Client: The target is a DUF4926 domain-containing protein from an unclassified Annadreamyvirus: MGDEMTEVDVLFPYQIDVEDYVEFTDTKGEKHSGVVLDIEDLGDVFLITLSDDEEGDADTYEMSANEGASLLMYSSVAV

The starting binder is an antibody Fv: VH: EVKLLESGPGLVQPSQTLSLTCTVSGFSIKTYGVSWVRQPPGKGLEWIAAIRYADKTPYNSALKSRLSINRDTSKSQVFLKMNSLQTEDTAIYFCTRNSPFGGFDYWGPGTMVTVSS VL: DIQMTQSPPSLSASLGDKVTITCQASQDVRNRLAWYQQKPGKAPRQLIRYVTNLSLGTPSRFSGSGSGRDFSFSISNVASEDIASYYCLQRGNGYTFGAGTKLEIK

Modelled complex:
């Protein structure tokens, strides 16, 4: 049985740390998830750089300062 | 499969410069950070330095003046240099991946460095 | 810089006991606290992150609790394979390990 990722908290952009694994909706209305590699605070918006693949490239998305990101973690289920 | 492996000189003399290499596979060091953590014999763990996305290089503040970290992403290698070695720098040196969920999830086996005349 | 005060420095337990280790941070680290196990001669292994979240492969008899500055780690039903040193790690600001706790089985 594979582990599932679950939301364990909701963070505003200023509460996100590098290395958090998050999911959020960007300012274009598209959902993204991945490990946070970099954060740049532009005031009304934040630039959040994510990767969702251990060997993949990183991409940068714009997140509204008022948007919430799901903080995700694996939850192990005993069988 | 994520792997990390340290290599270094083993024995060095006081006042010399330590050079360590961490060779990784199974993840991109361009994307994910790598840290160095050391452990003196019989003592606890001490984080030393990291290199992460966009060449950001945080250092342990107590050691910062003696440290330099860099990488070659095409060879999947991370390099640590520590100047002005003293006997107190004798330790096992580990490289480890900065975890996607915080902390350090994969570790190399460590390499022993002895600083002695 | 954040200091982590871990106690006790050593612990002796019987098989089947419950043991508890504590870490206190000099400043608020929110929930950015992890626990590591290190067996003699081996690299450390992450057991818990974000205070309570079991890392993949961590047995359910391991648990963590706390917030802010005060954190606890417990092993229920201690087994012989639990002989190791245990370390907390904060990453709320930089990275700081606790001094470690050596667990022995009597």

How does it sit?

Consultant: Its loops cover an acidic surface with hydrophobic patches. Light chain (LC) arginines pair with target D17 and D20, while the heavy chain (HC) rests against target V35 and L37 and tucks HC F101 among target M5, Y21, M73 and Y74. Numbering is sequential along each chain, not by an antibody scheme. All structures and outcomes here are computational predictions, not measurements.

Client: HC G102, in CDR-H3, only grazes target E19. Does G102R loosen the binder's hold?

Consultant: Yes, the predicted hold is greatly reduced. No reliable pose emerges, possibly because the loop has no room for arginine.

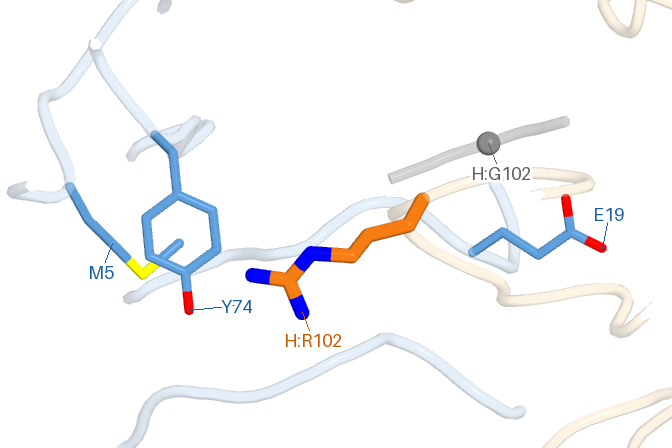
HC G102R overlaid on the earlier pose near target M5, E19 and Y74, with the old side chain gray, the new orange and target residues blue. Throughout, dashed lines are the polar contacts of just the one model drawn; the text goes by what most predictions agree on, which may be fewer bonds.

Client: HC Y53, in CDR-H2, lies against target L37, D38, T49 and A58. Does Y53H make a better binder?

Consultant: No, a worse one is predicted. Histidine keeps only target L37 and T49, so its smaller ring probably covers too little of the patch.

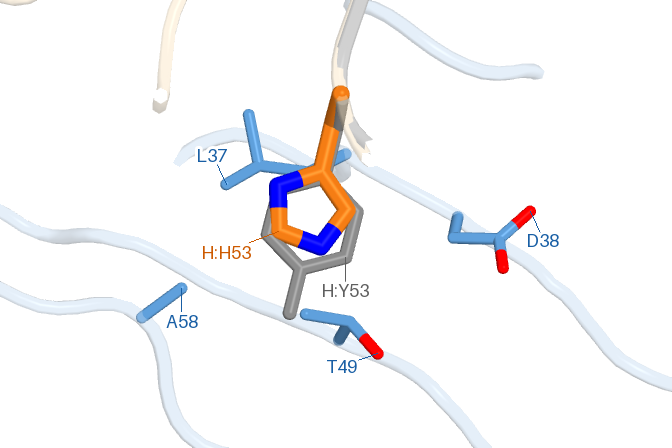
HC Y53H with target L37, D38, T49 and A58.

Client: HC P100, in CDR-H3, rests on target V35. Tell me if P100E compromises binding.

Consultant: No, predicted binding is about the same. Glutamate keeps that contact and adds target Y21, suggesting a tolerant position. The working design retains proline.

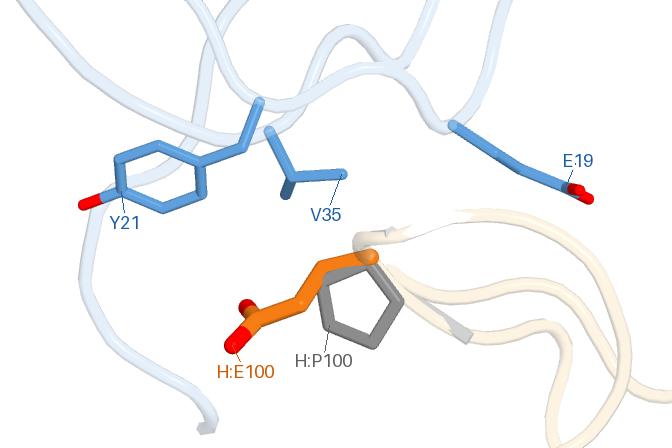
HC P100E with target E19, Y21 and V35.

Client: LC R32, in CDR-L1, forms salt bridges with target D17 and D20. Tell me plainly whether R32S helps or harms.

Consultant: It harms predicted binding. Serine scarcely reaches target D17. LC R91 picks up a bridge to that aspartate, but apparently cannot make up for the missing positive charge.

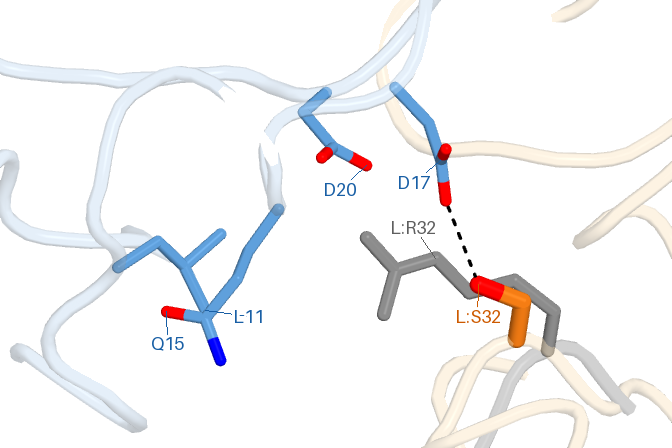
LC R32S with target L11, Q15, D17 and D20.

Client: Back to HC Y53, on target L37, D38, T49 and A58. Does Y53M weaken the hold?

Consultant: Yes, the modelled hold is weaker. Methionine keeps all but target D38, and its flexible chain may fit this surface less well than a flat ring.

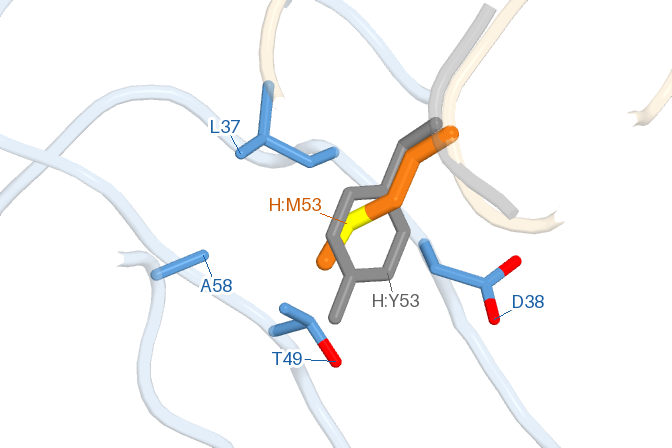
HC Y53M with target L37, D38, T49 and A58.

Client: HC Y53L replaces that same ring, together with HC S99T at a CDR-H3 serine that brushes target E19. Is this variant a better binder?

Consultant: No, it is predicted to be worse. The pose shifts, with leucine against target V18, E19 and L37. LC Y50 gains contacts, but HC T31 and R52 lose hydrogen bonds to the target backbone, and HC K56 loses its bridge to target D38. Neither substitution can be blamed alone.

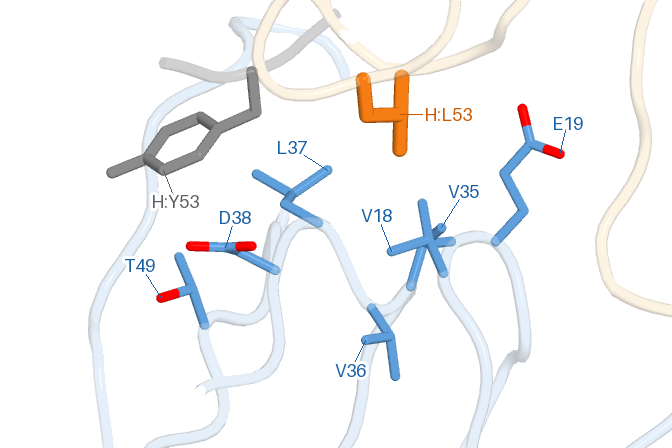
HC Y53L with target V18, E19, V35, V36, L37, D38 and T49.

Client: LC Y50, in CDR-L2, hydrogen-bonds to target D20 and leans on target L71 and M73. Does Y50N compromise binding?

Consultant: Yes, severely, in the prediction. No dependable pose is found. Asparagine is probably too short and polar to replace a ring that both packs and presents a hydroxyl.

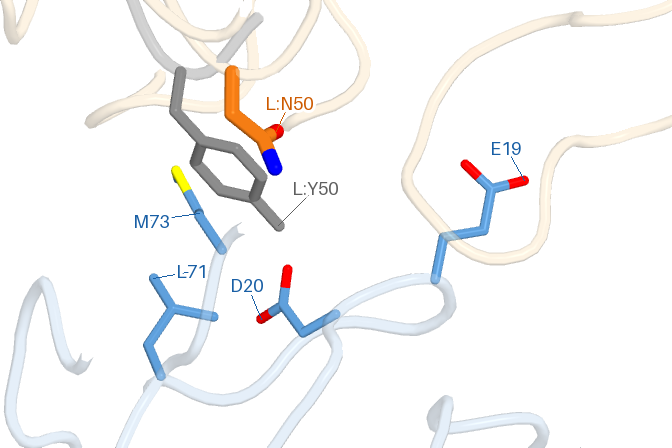
LC Y50N with target E19, D20, L71 and M73.

Client: HC S28, in CDR-H1, shares a backbone hydrogen bond with target E54 and touches target E55, while HC P100 meets target V35. Do S28Y and P100Y together help or harm?

Consultant: Neither, really, as modelled. HC Y28 keeps target E55 without the hydrogen bond, and HC Y100 touches target V35 and E54. Loss and gain may cancel. The starting sequence remains the working design.

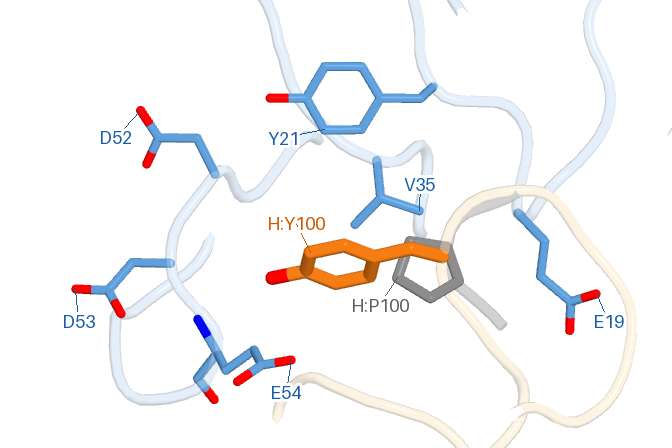
HC P100Y with target E19, Y21, V35, D52, D53 and E54.

Client: HC T31, in CDR-H1, touches target L37 and hydrogen-bonds to the backbone of target G56. Does T31I reduce the hold?

Consultant: No, the predicted hold becomes firmer. Isoleucine nestles against target L37, S51 and G56, and the extra nonpolar packing seems to outweigh the lost hydrogen bond. HC T31I joins the working design.

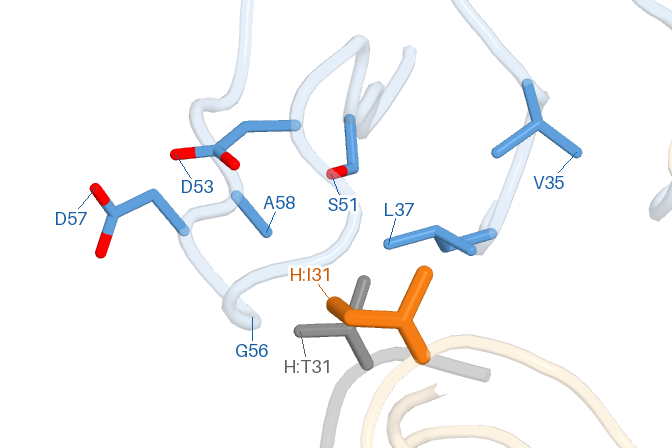
HC T31I with target V35, L37, S51, D53, G56, D57 and A58.

Client: HC Y32 now skims target V35 and E54, and HC F101 sits among target M5, Y21, M73 and Y74. Do Y32S and F101Y improve the binder?

Consultant: No, they make it worse in the model. Serine hardly meets target E54, and the new tyrosine keeps only target Y21 and Y74. Its hydroxyl may suit the methionines poorly, though either substitution could be responsible.

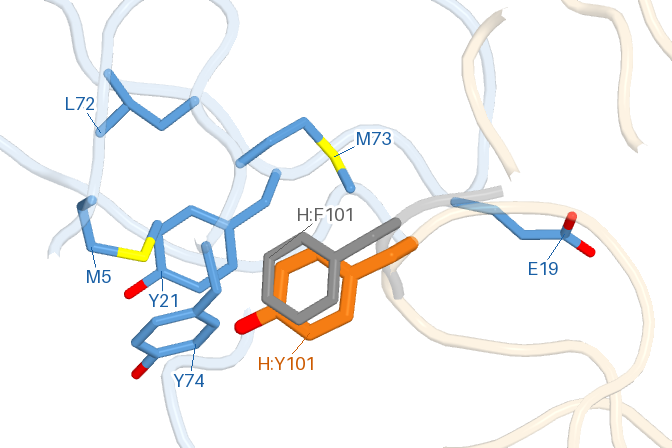
HC F101Y with target M5, E19, Y21, L72, M73 and Y74.

Client: HC I31 covers target L37, S51 and G56, while HC P58, in CDR-H2, has no lasting contact. Tell me if I31T with P58R compromises binding.

Consultant: Yes, predicted binding falls sharply. Threonine keeps only target L37 and arginine finds no stable partner, although HC Y32 and Y53 gain contacts. Undoing the isoleucine likely contributes, and losing proline may also unsettle CDR-H2.

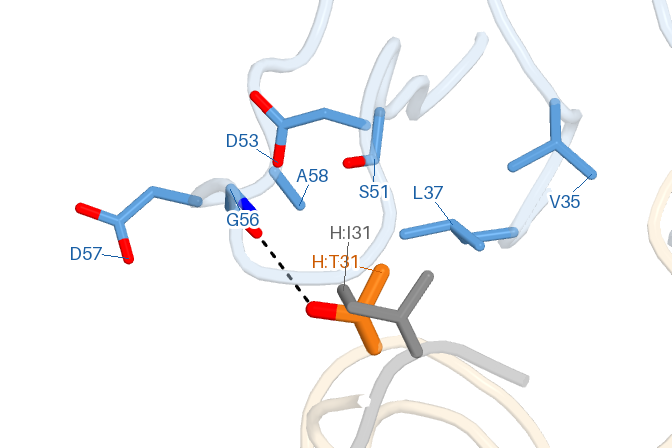
HC I31T with target V35, L37, S51, D53, G56, D57 and A58.

Client: HC G26, in CDR-H1, grazes target E54. LC Y50 now lies against target V8, D9, L71 and M73, hydrogen-bonding to that aspartate. Do HC G26N and LC Y50R help or harm?

Consultant: They harm predicted binding greatly. Asparagine makes no consistent contact. Arginine loses target V8 but keeps the others and forms a salt bridge with target D9. Charge may be a poor trade for the ring, but the two effects cannot be separated.

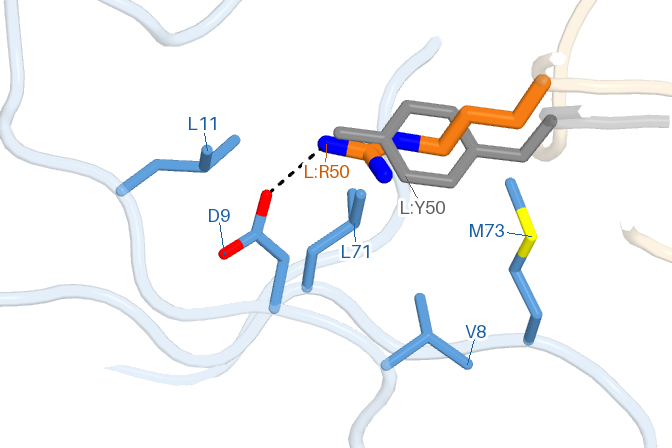
LC Y50R with target V8, D9, L11, L71 and M73.

Client: HC N98, in CDR-H3, hydrogen-bonds to target E19, and LC Y50 has those same four neighbors. Does HC N98S with LC Y50N weaken the hold?

Consultant: Yes, the expected hold is far weaker, with no trustworthy pose. LC Y50N does this alone in the starting design, so the effect of HC N98S stays unclear.

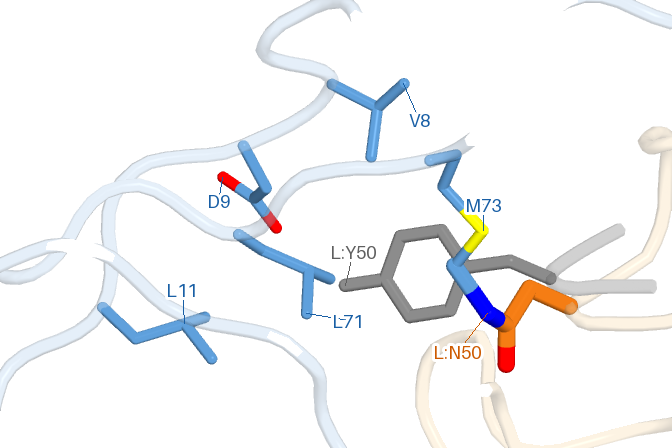
LC Y50N with target V8, D9, L11, L71 and M73.

Client: LC R32 bridges target D17 and D20 and now also hydrogen-bonds to the backbone of target Q15. Does R32K make a better binder?

Consultant: No, a worse one, as computed. Lysine keeps both bridges but loses the backbone bond. Beyond charge, arginine's branched array of hydrogen-bond donors seems to matter.

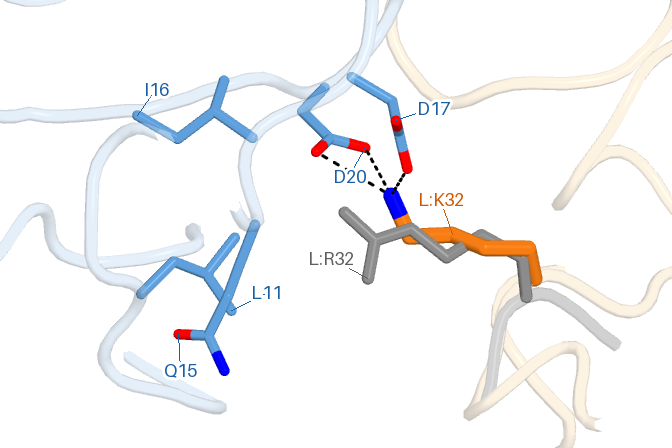
LC R32K with target L11, Q15, I16, D17 and D20.

Client: HC Y32 only skims target V35 and E54, and LC L54, in CDR-L2, just reaches target S76. Tell me if HC Y32L with LC L54I compromises binding.

Consultant: It doesn't; the pair strengthens predicted binding, and both enter the working design. HC L32 settles against target E54, and the backbone of LC I54 hydrogen-bonds to target S76. Target E54 also gains a salt bridge from HC R97 and a backbone bond with HC S28, while LC R49 leaves target M73. The smaller leucine may let that glutamate approach, though neither substitution earns the credit alone.

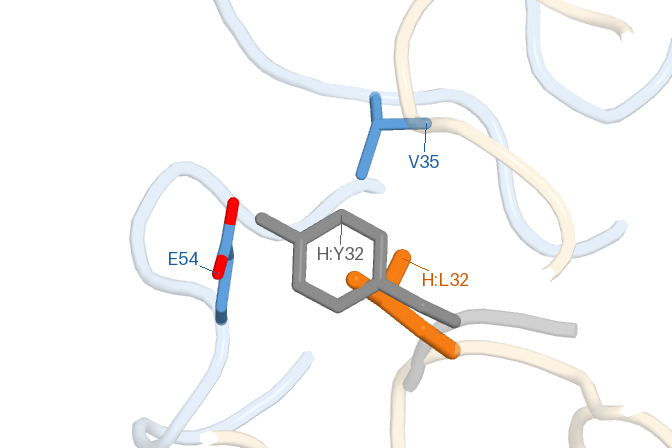
HC Y32L with target V35 and E54.

Client: HC G102 still brushes target E19. Plainly, does G102D help or harm?

Consultant: It harms modelled binding badly. Aspartate finds no steady partner, HC R52 loses target V18 and L37, and HC I31 loses target D57. With both charges faring poorly here, glycine's small size or flexibility is probably what counts.

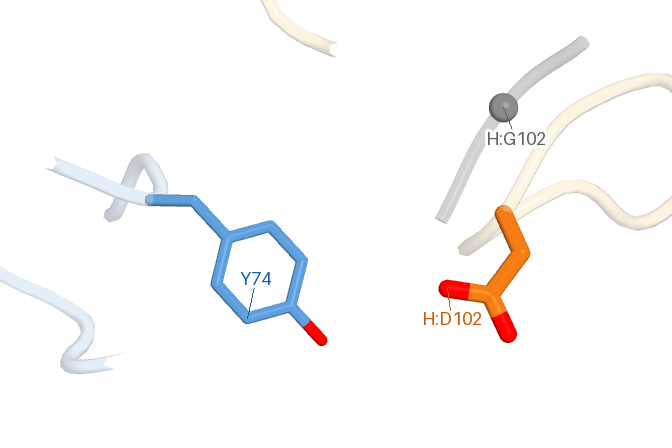
HC G102D near target Y74, with the earlier binder overlaid on the new pose.

Client: HC R52, in CDR-H2, touches target V18 and hydrogen-bonds to the backbone of target L37. Does R52F reduce the hold?

Consultant: No, the predicted hold is essentially unaffected. Phenylalanine lies against target E19 instead. Changes elsewhere may balance out: HC P100 gains a backbone bond with target Y21, for example, as HC S28 loses its bond with target E54. Arginine stays.

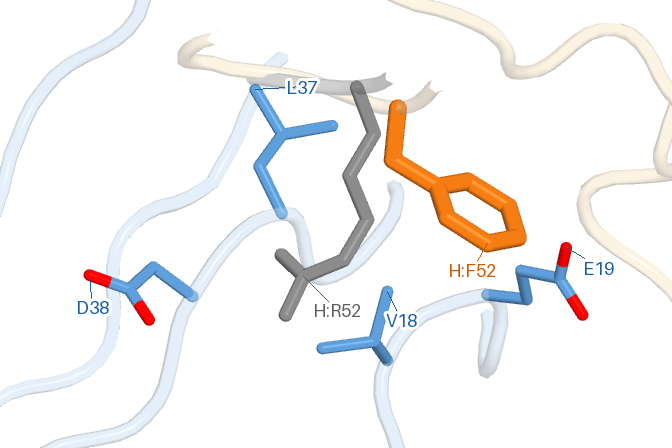
HC R52F with target V18, E19, L37 and D38.

Client: Which design comes out best overall?

Consultant: The one carrying HC T31I, HC Y32L and LC L54I, predicted to bind far better than the start, with a confidently modelled interface: VH: EVKLLESGPGLVQPSQTLSLTCTVSGFSIKILGVSWVRQPPGKGLEWIAAIRYADKTPYNSALKSRLSINRDTSKSQVFLKMNSLQTEDTAIYFCTRNSPFGGFDYWGPGTMVTVSS VL: DIQMTQSPPSLSASLGDKVTITCQASQDVRNRLAWYQQKPGKAPRQLIRYVTNISLGTPSRFSGSGSGRDFSFSISNVASEDIASYYCLQRGNGYTFGAGTKLEIK

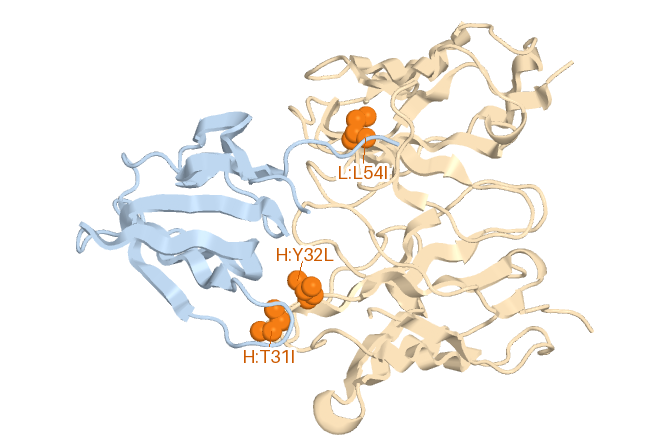
The final complex, with the target pale blue, the binder pale orange and side chains that differ from the start as orange spheres.

Client: What does this target want from a binder?

Consultant: The predictions favor arginines at LC 30, 32 and 91 facing target D17 and D20; at LC 32, even lysine falls short. HC N98 and LC Y95 supply hydrogen bonds to target E19, while HC K56 and R97 pair with target D38 and E54, respectively.

Around these polar contacts, they favor well-fitted packing: HC I31 and Y53 over target L37, HC F101 among the target's methionines and tyrosines, and LC Y50 on target L71 and M73. HC L32 and LC I54 are favored as a pair, and HC 52 and 100 tolerate the replacements tried.

They argue against replacing the tyrosines at HC 53 or LC 50, and against putting a charged side chain at HC G102. Although the target is acidic, every variant that introduces an arginine is predicted to fare far worse, so positive charge appears useful only where its shape also fits.